Side-chain replacements in a minibinder against an anti-sigma factor antagonist

The target is an anti-sigma factor antagonist from Actinomycetes.

Target sequence: MGLWVGSEVFNGWRVVAVVGELDFDTVPMLATRLEEDVTGGWAVLDLGGVTFMTSAGLALLLEWHRRLAEKGGALRIAAPQAQVLRLFALADVVHVLDVRGTTQEACG

Starting minibinder, 79 residues: MNEKEKKELIERLKVEVLDIINFLRFQKERGKKEGLEEKGNSLFEEIAETIEKKGGDKAEEIYREIKKEYEKEMKKLLS

Backbone model:
């Protein structure tokens, strides 16, 4: 498997950590874990272990951003690597996604 | 890679092409019309990398077909 997903609660946030590559083969696993684990309105997606993301991954992030915002909560993105940040910039979503440099910052 | 696996990969990659086009269409509809083709070409580089990772001995053939699909959709967007 090219993806590992773990989750825990930290400082009131549901932190979902992802390691590997997010593409059309692996995104369904993350989607399932988000449905199972993110039951409240406040989540952090820790992308520090994500080395490569395609548009399928970005589409999932945007869907969950909208879903949590509709609940009056928030999704924050922690520690994206350079390739993922470039994808965000090219898709013009840097101002949409709440990006923080570290998971600790995202949970503050 | 057999012909069924190739066709399935191509169909999934076509979905990713449409994702790129939709990201750009959203920008165009909001009045951000500058540089859309360049942004799309840069986004397409991620599809090209996926083809290298998953296409095996068929990667070059798949790339040519998907690039053709991308260029067709981009032309429609920019028209």
């Amino acid at each position: 498997m090219g993806l590992w997903v773990g989750s825990e609660v930290f400082n009131g946030w549901r932190v979902v950590a992802v390691v590997g590559e997010l593409d059309f083969d692996t995104v369904p696993m993350l989607a399932t874990r988000l449905e199972e684990d993110v039951t409240g309105g406040w989540a952090v997606l820790d992308l520090g272990g994500v080395t490569f993301m395609t548009s399928a991954g970005l589409a999932l992030l945007l869907e969950w951003h909208r879903r949590l915002a509709e609940k009056g909560g928030a999704l924050r993105i922690a520690a994206p690597q350079a390739q993922v940040l470039r994808l965000f910039a090219l898709a013009d979503v840097v101002h949409v996604l709440d990006v923080r440099g570290t998971t600790q910052e995202a949970c503050g | 890679m057999n012909e069924k696996e190739k066709k399935e990969l191509i169909e999934r990659l076509k979905v990713e092409v449409l994702d790129i086009i939709n990201f750009l269409r959203f920008q165009k509809e909001r009045g951000k019309k500058e540089g859309l083709e360049e942004k799309g070409n840069s986004l397409f580089e991620e599809i090209a990398e996926t083809i290298e990772k998953k296409g095996g001995d068929k990667a070059e053939e798949i790339y040519r077909e998907i690039k053709k699909e991308y260029e067709k959709e981009m032309k429609k967007l920019l028209s």

Every structure and every statement about binding here comes from computation, and none rests on experimental measurement.

The first design makes the replacement F23L in the binder's first helix, and it is predicted to impair binding. Binder F23 lies against target S55, L58 and A91, whereas with leucine there the binder cannot be placed on the target with confidence. Leucine is also hydrophobic, so the likely shortfall is one of size and shape: it may not span this patch as the aromatic ring does. The starting sequence remains the working design.

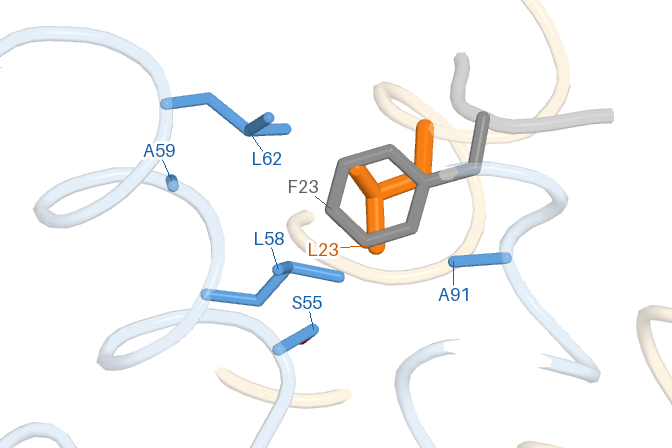
F23L beside target S55, L58, A59, L62 and A91, with the old side chain in gray, the new one in orange and target residues in blue. Here and below, any dashes link polar atoms that lie close in one sampled model; the text goes by what most predictions agree on, which may be fewer bonds.

E60S, in the binder's third helix, is computed to be about neutral. Neither the glutamate nor the serine keeps up a contact with the target, which probably explains why removing the charge matters so little. The replacement is not kept.

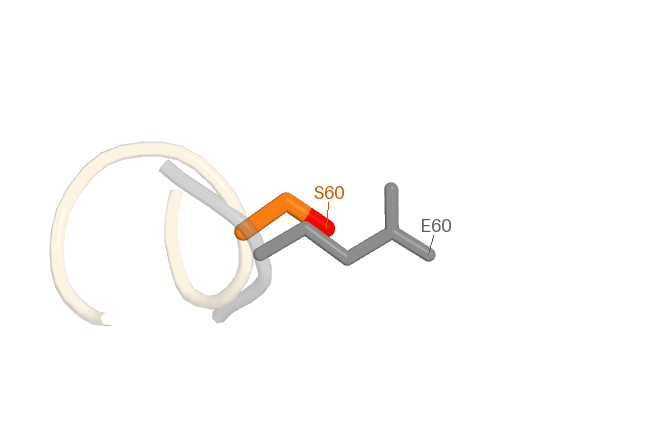
E60S, with no target residue near enough to be drawn.

In the binder's second helix, T50L is predicted to improve binding greatly. The threonine touches only target F24, while the leucine reaches target D23 and T54 as well. Elsewhere, binder E16 gains a hydrogen bond to target S55, and binder R30 a salt bridge to target D92. The longer nonpolar side chain plausibly fills space beside the target's F24 ring, and leucine is also better suited to a helix than threonine. T50L enters the working design.

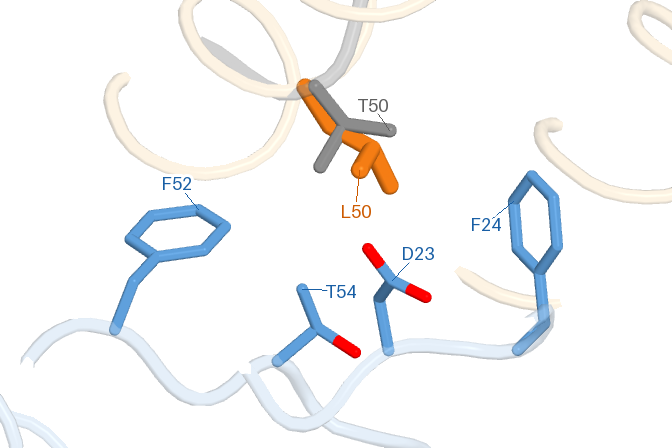
T50L among target D23, F24, F52 and T54.

The next design carries Q27L in the first helix and is computed to be strongly unfavorable. Binder Q27 hydrogen-bonds to the backbone of target L90 and rests against target D92. Leucine has no polar group with which to make that bond, and the modelled complex becomes uncertain. The missing bond is a reasonable suspect, although there are no reliable new contacts to examine. The binder keeps Q27.

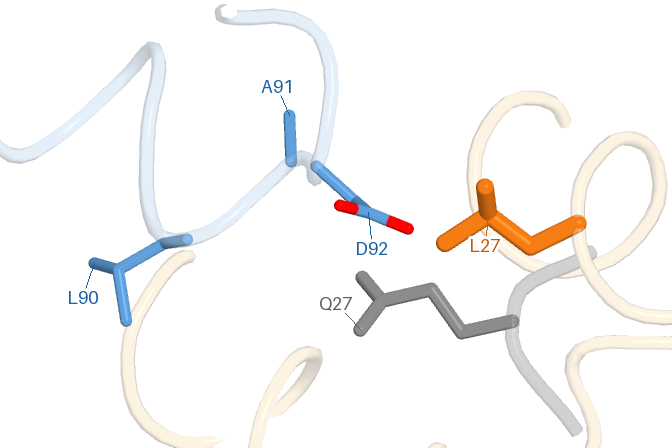
Q27L next to target L90, A91 and D92.

L9Y, nearer the start of the same helix, is predicted to impair binding severely. Binder L9 is one of the side chains gathered around target F24, and the tyrosine design finds no dependable position on the target. A larger, rigid ring with a hydroxyl at its tip may not fit where leucine does. The working design is unchanged.

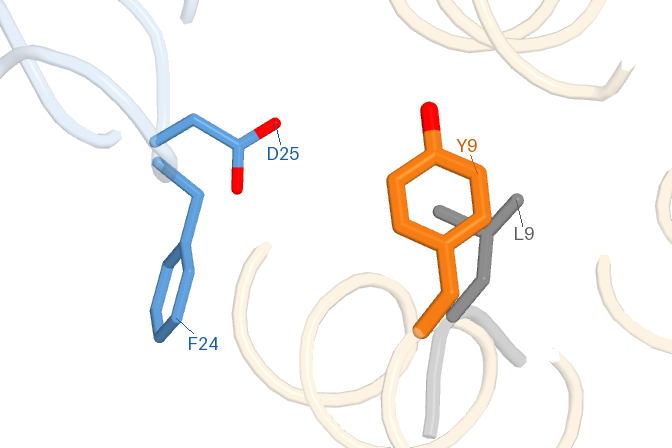
L9Y alongside target F24 and D25.

Returning to binder position 27, the replacement Q27V is computed to be unfavorable. Valine only grazes target A91 and D92, and the glutamine's hydrogen bond to the backbone of target L90 is gone. The second helix is affected too, as binder K39 loses touch with target L90 and binder E46 with target F52. This suggests that the glutamine helps seat the binder as a whole, and it stays.

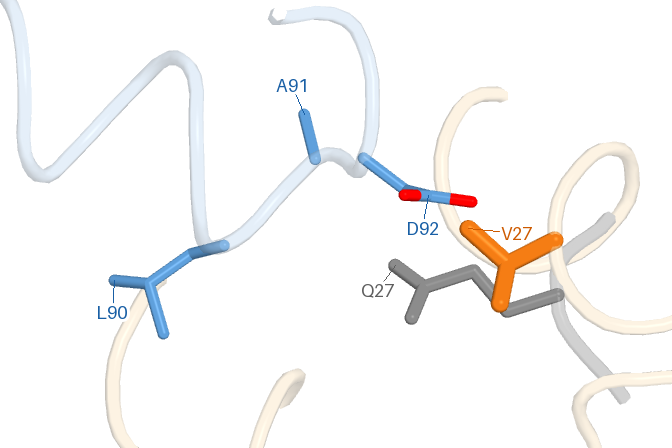
Q27V with target L90, A91 and D92.

L43I, in the second helix, leaves predicted binding essentially unchanged. The leucine lies against target L90, and the isoleucine keeps that contact while also reaching target L87. The site appears to accept either shape of aliphatic side chain, and the extra contact brings no evident benefit. The working design retains L43.

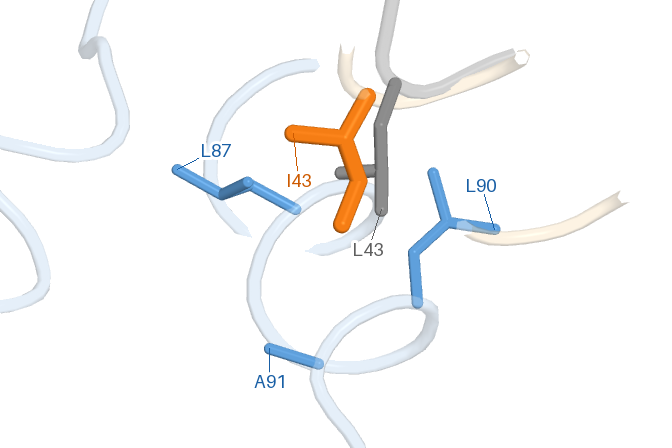
L43I near target L87, L90 and A91.

A design with Q27M is predicted to impair binding by a wide margin. Methionine is long enough to lie against target A91 and D92, but it makes no hydrogen bond to the backbone of target L90. As with valine, binder K39 parts from target L90 and binder E46 from target F52. Leucine, valine and methionine differ in shape yet all fall short of glutamine, which points to its hydrogen-bonding amide as the feature that matters. Q27M is set aside.

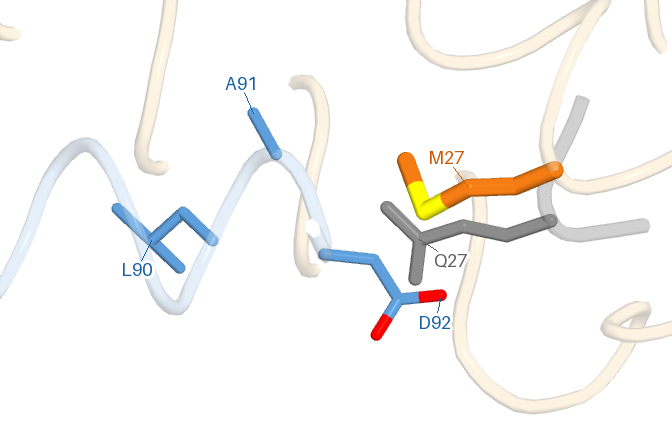
Q27M facing target L90, A91 and D92.

E16S, in the middle of the first helix, is computed to be highly unfavorable. Binder E16 leans against target F24 and hydrogen-bonds to target T54 and S55, including the backbone of S55. With serine, no trustworthy arrangement of the complex emerges. Serine can form hydrogen bonds, but it is probably too short to reach these partners. The glutamate is retained.

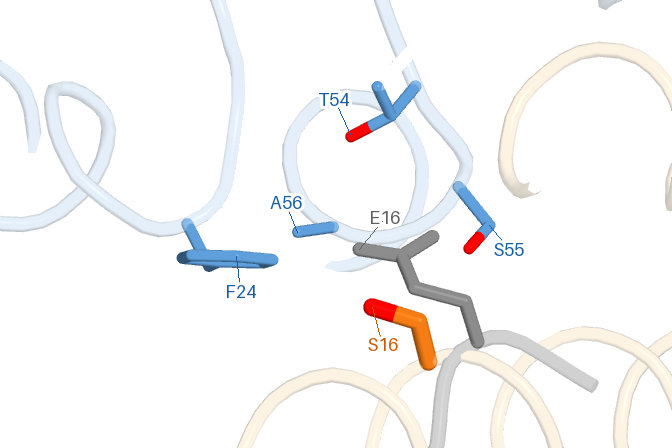
E16S beside target F24, T54, S55 and A56.

At the same position, E16L is predicted to impair binding sharply. The binder's placement is again in doubt. Leucine offers nonpolar bulk that might suit target F24, but its side chain cannot hydrogen-bond to target T54 or S55. Taken with the serine result, this implies that the position needs both reach and a polar tip, so binder E16 stays in the working design.

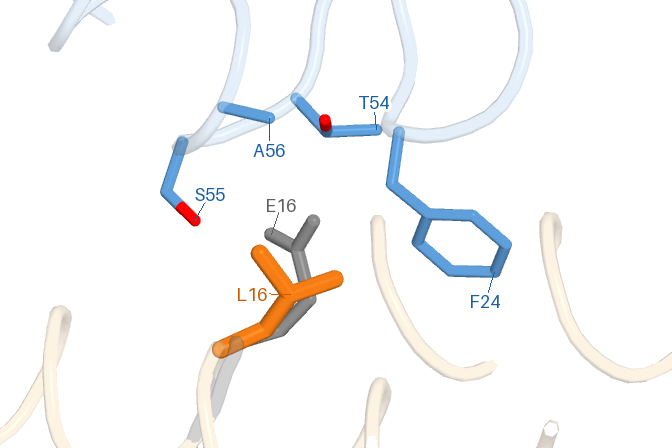
E16L laid onto the earlier design's pose, with target F24, T54, S55 and A56.

The replacement K53F, late in the second helix, is computed to be very unfavorable. Binder K53 forms a salt bridge with target E21 and also lies against target F52. Phenylalanine might seem a good partner for that ring, but it gives up the positive charge, and the design has no reliably modelled binding position. Since target E21, D23 and D25 make this stretch acidic, the lost charge is a likely cause. The lysine remains.

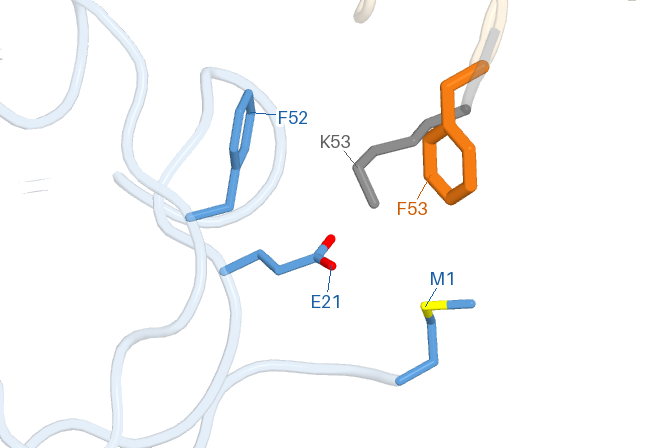
K53F near target M1, E21 and F52.

With K53R, predicted binding stays about where it was. Arginine preserves the salt bridge to target E21 and the contact with target F52, although binder E46 no longer touches that ring. The contrast with phenylalanine supports the view that a long, positively charged side chain is what counts here. Arginine offers no clear advantage and is not carried forward.

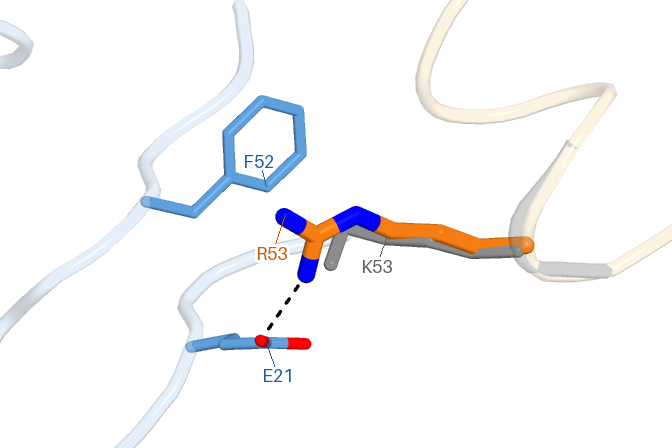
K53R with target E21 and F52.

One helical turn earlier, E49Y is predicted to improve binding. The glutamate touches target F52, and the tyrosine keeps that contact while adding a hydrogen bond to target E21. Salt bridges shift as well: binder K53 gains one with target D23, while those from binder R12 to target D25 and from binder E46 to target R86 disappear. Tyrosine probably suits the site because it offers a ring to target F52 and replaces a negative charge near target E21 with a hydrogen-bond donor. E49Y joins T50L in the working design.

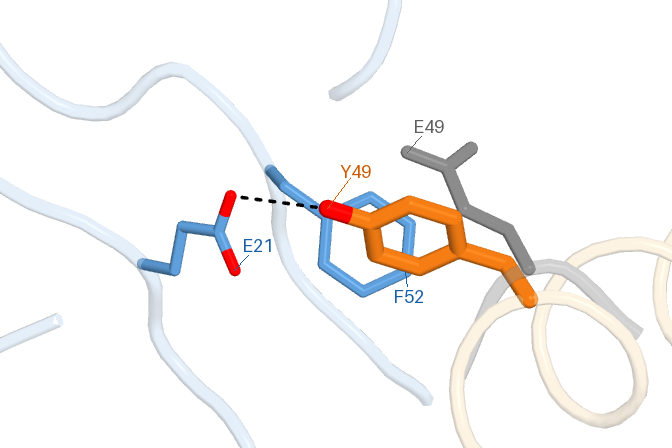
E49Y alongside target E21 and F52.

D19L, in the first helix, is computed to be favorable. In the working design the aspartate touches target S55 without hydrogen-bonding to it, and the leucine covers both target S55 and A56. Binder R12 regains its salt bridge with target D25, while binder E16 gives up a hydrogen bond to target S55. An unpaired charge is costly to shield from water, so exchanging it for a nonpolar group beside an alanine may account for the gain. The replacement is kept.

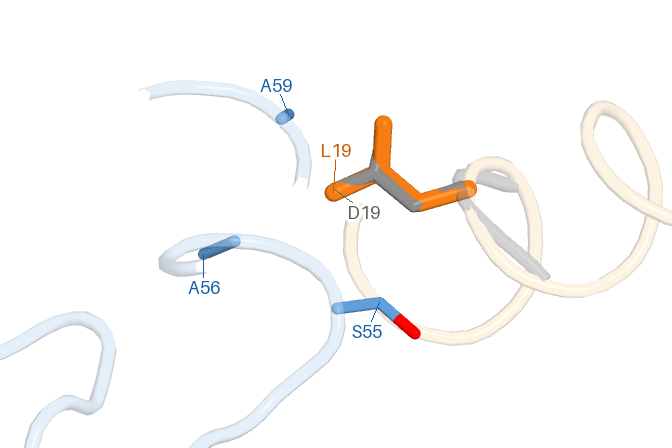
D19L next to target S55, A56 and A59.

R30Y, at the far end of the first helix, makes no appreciable difference to predicted binding. The arginine's salt bridge with target D92 is lost, and the tyrosine finds no lasting contact in its place. That bridge seems to contribute little, perhaps because water competes well for charges at the edge of an interface. The working design keeps R30.

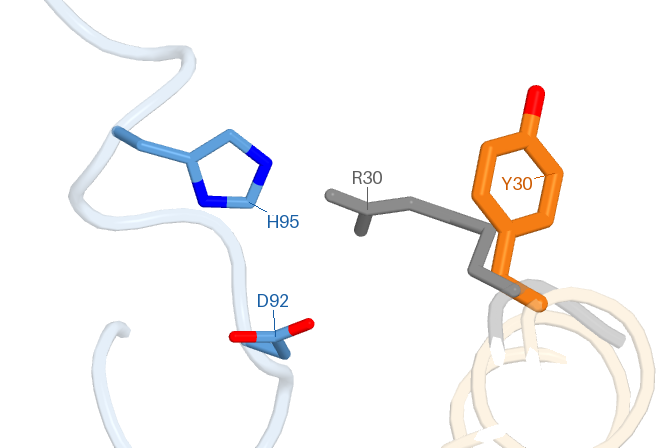
R30Y near target D92 and H95.

The design with L24F, also in the binder's first helix, is predicted to impair binding. Old and new side chains alike only brush target L90, so the contacts do not explain the result. The larger ring might disturb the binder's own packing, but that is conjecture. L24F is dropped.

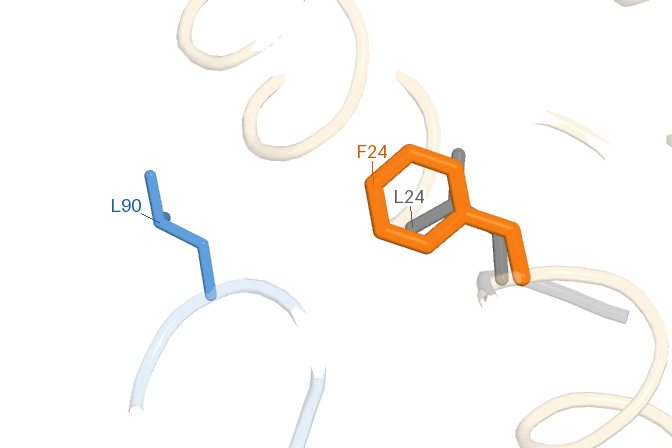
Binder replacement L24F beside target L90.

In the second helix, S42E is computed to be favorable. The serine hydrogen-bonds to target R86 and touches target L90. Glutamate keeps the L90 contact and forms a salt bridge with that arginine, and the added charge attraction is the simplest explanation for the improvement. S42E becomes part of the working design.

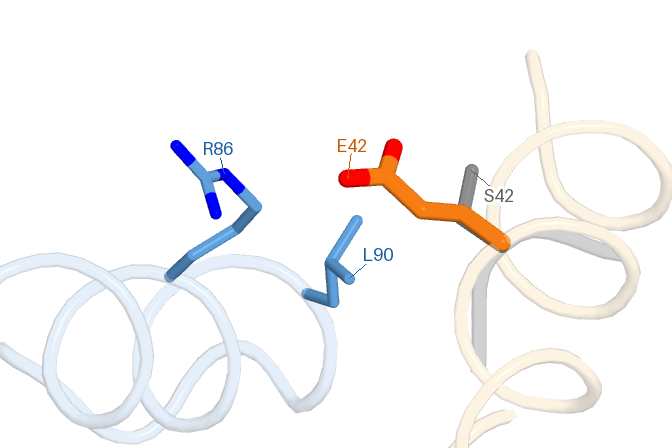
S42E with target R86 and L90.

L13H, in the first helix, is predicted to impair binding heavily. Binder L13 sits against target F24, whereas the histidine holds no consistent contact with the target. Binder R12 also loses its salt bridge to target D25, and binder E16 its hydrogen bonds to target T54 and the backbone of target A56. A polar ring appears to be a poor substitute in the nonpolar cluster around target F24, with effects that spread to its neighbors. The leucine stays.

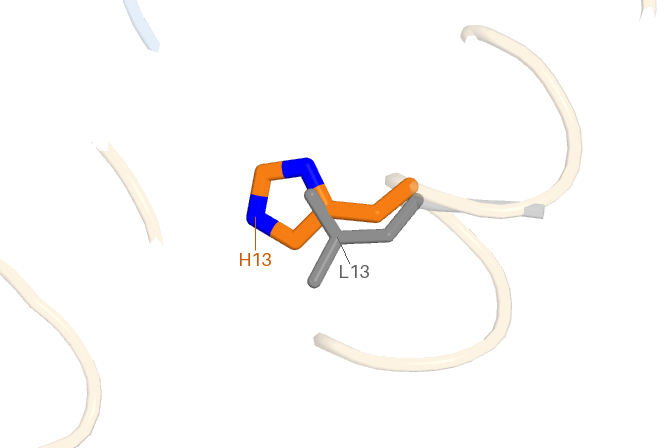
L13H with the old binder laid onto the new pose and no target residue close enough to be drawn.

The replacement E46I, in the second helix, is predicted to improve binding. The glutamate touches target F52, T54 and S55 and hydrogen-bonds to both the side chain and the backbone of S55. Isoleucine keeps only the contacts with target F52 and T54. Meanwhile binder E16 gains a hydrogen bond to the backbone of target S55, and binder Y49 loses a contact with target E21. A plausible reading is that a nonpolar group suits the surface beside target F52 better than a carboxylate, while binder E16 takes over the backbone bond. E46I is kept.

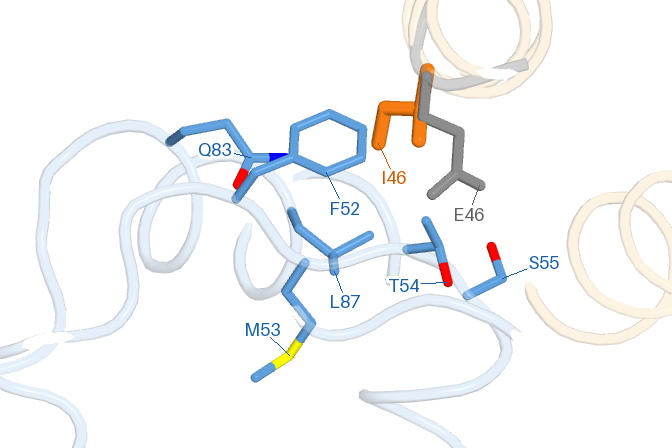
E46I among target F52, M53, T54, S55, Q83 and L87.

The best design overall combines D19L, S42E, E46I, E49Y and T50L. It is predicted to bind far better than the starting design, and its interface is modelled with confidence.

Final sequence: MNEKEKKELIERLKVEVLLIINFLRFQKERGKKEGLEEKGNELFEIIAYLIEKKGGDKAEEIYREIKKEYEKEMKKLLS

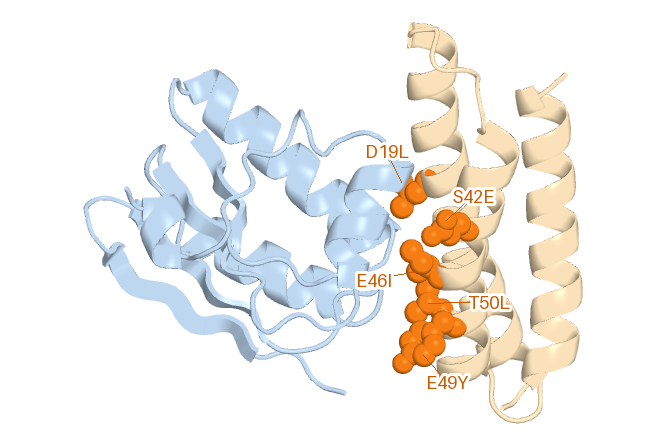
The whole final complex, with the target in pale blue, the binder in pale orange and the side chains that differ from the start as orange spheres.

For this target, the predictions favor a binder whose first and second helices cover target F24, F52 and the stretch from T54 to A56 with mostly nonpolar side chains. Leucines at binder positions 9, 13 and 50 gather around target F24, with position 50 giving the largest single predicted gain. Isoleucine at binder position 46 and tyrosine at 49 suit target F52, leucine at 19 suits target S55 and A56, and phenylalanine at 23 spans target L58, L62 and A91. Binder position 43 accepts leucine or isoleucine against target L90.

The predictions also favor particular polar residues. Binder E16 supplies hydrogen bonds to target T54 and the S55 backbone, and binder Q27 to the backbone of target L90 and A91. Glutamate is preferred to serine at binder position 42, opposite target R86, and either lysine or arginine serves at 53, opposite target E21. The replacements tried at binder positions 30 and 60 make little computed difference.

The changes to avoid, by the same predictions, are nonpolar side chains at binder positions 16, 27 and 53, a short one at 16, a smaller one at 23, and rings in place of the leucines at 9, 13 and 24. Acidic residues at binder positions 19, 46 and 49 also fare worse than their replacements, so a charged side chain is best judged by its surroundings: even a hydrogen-bonded one can be computed to be less favorable than a well-placed nonpolar group.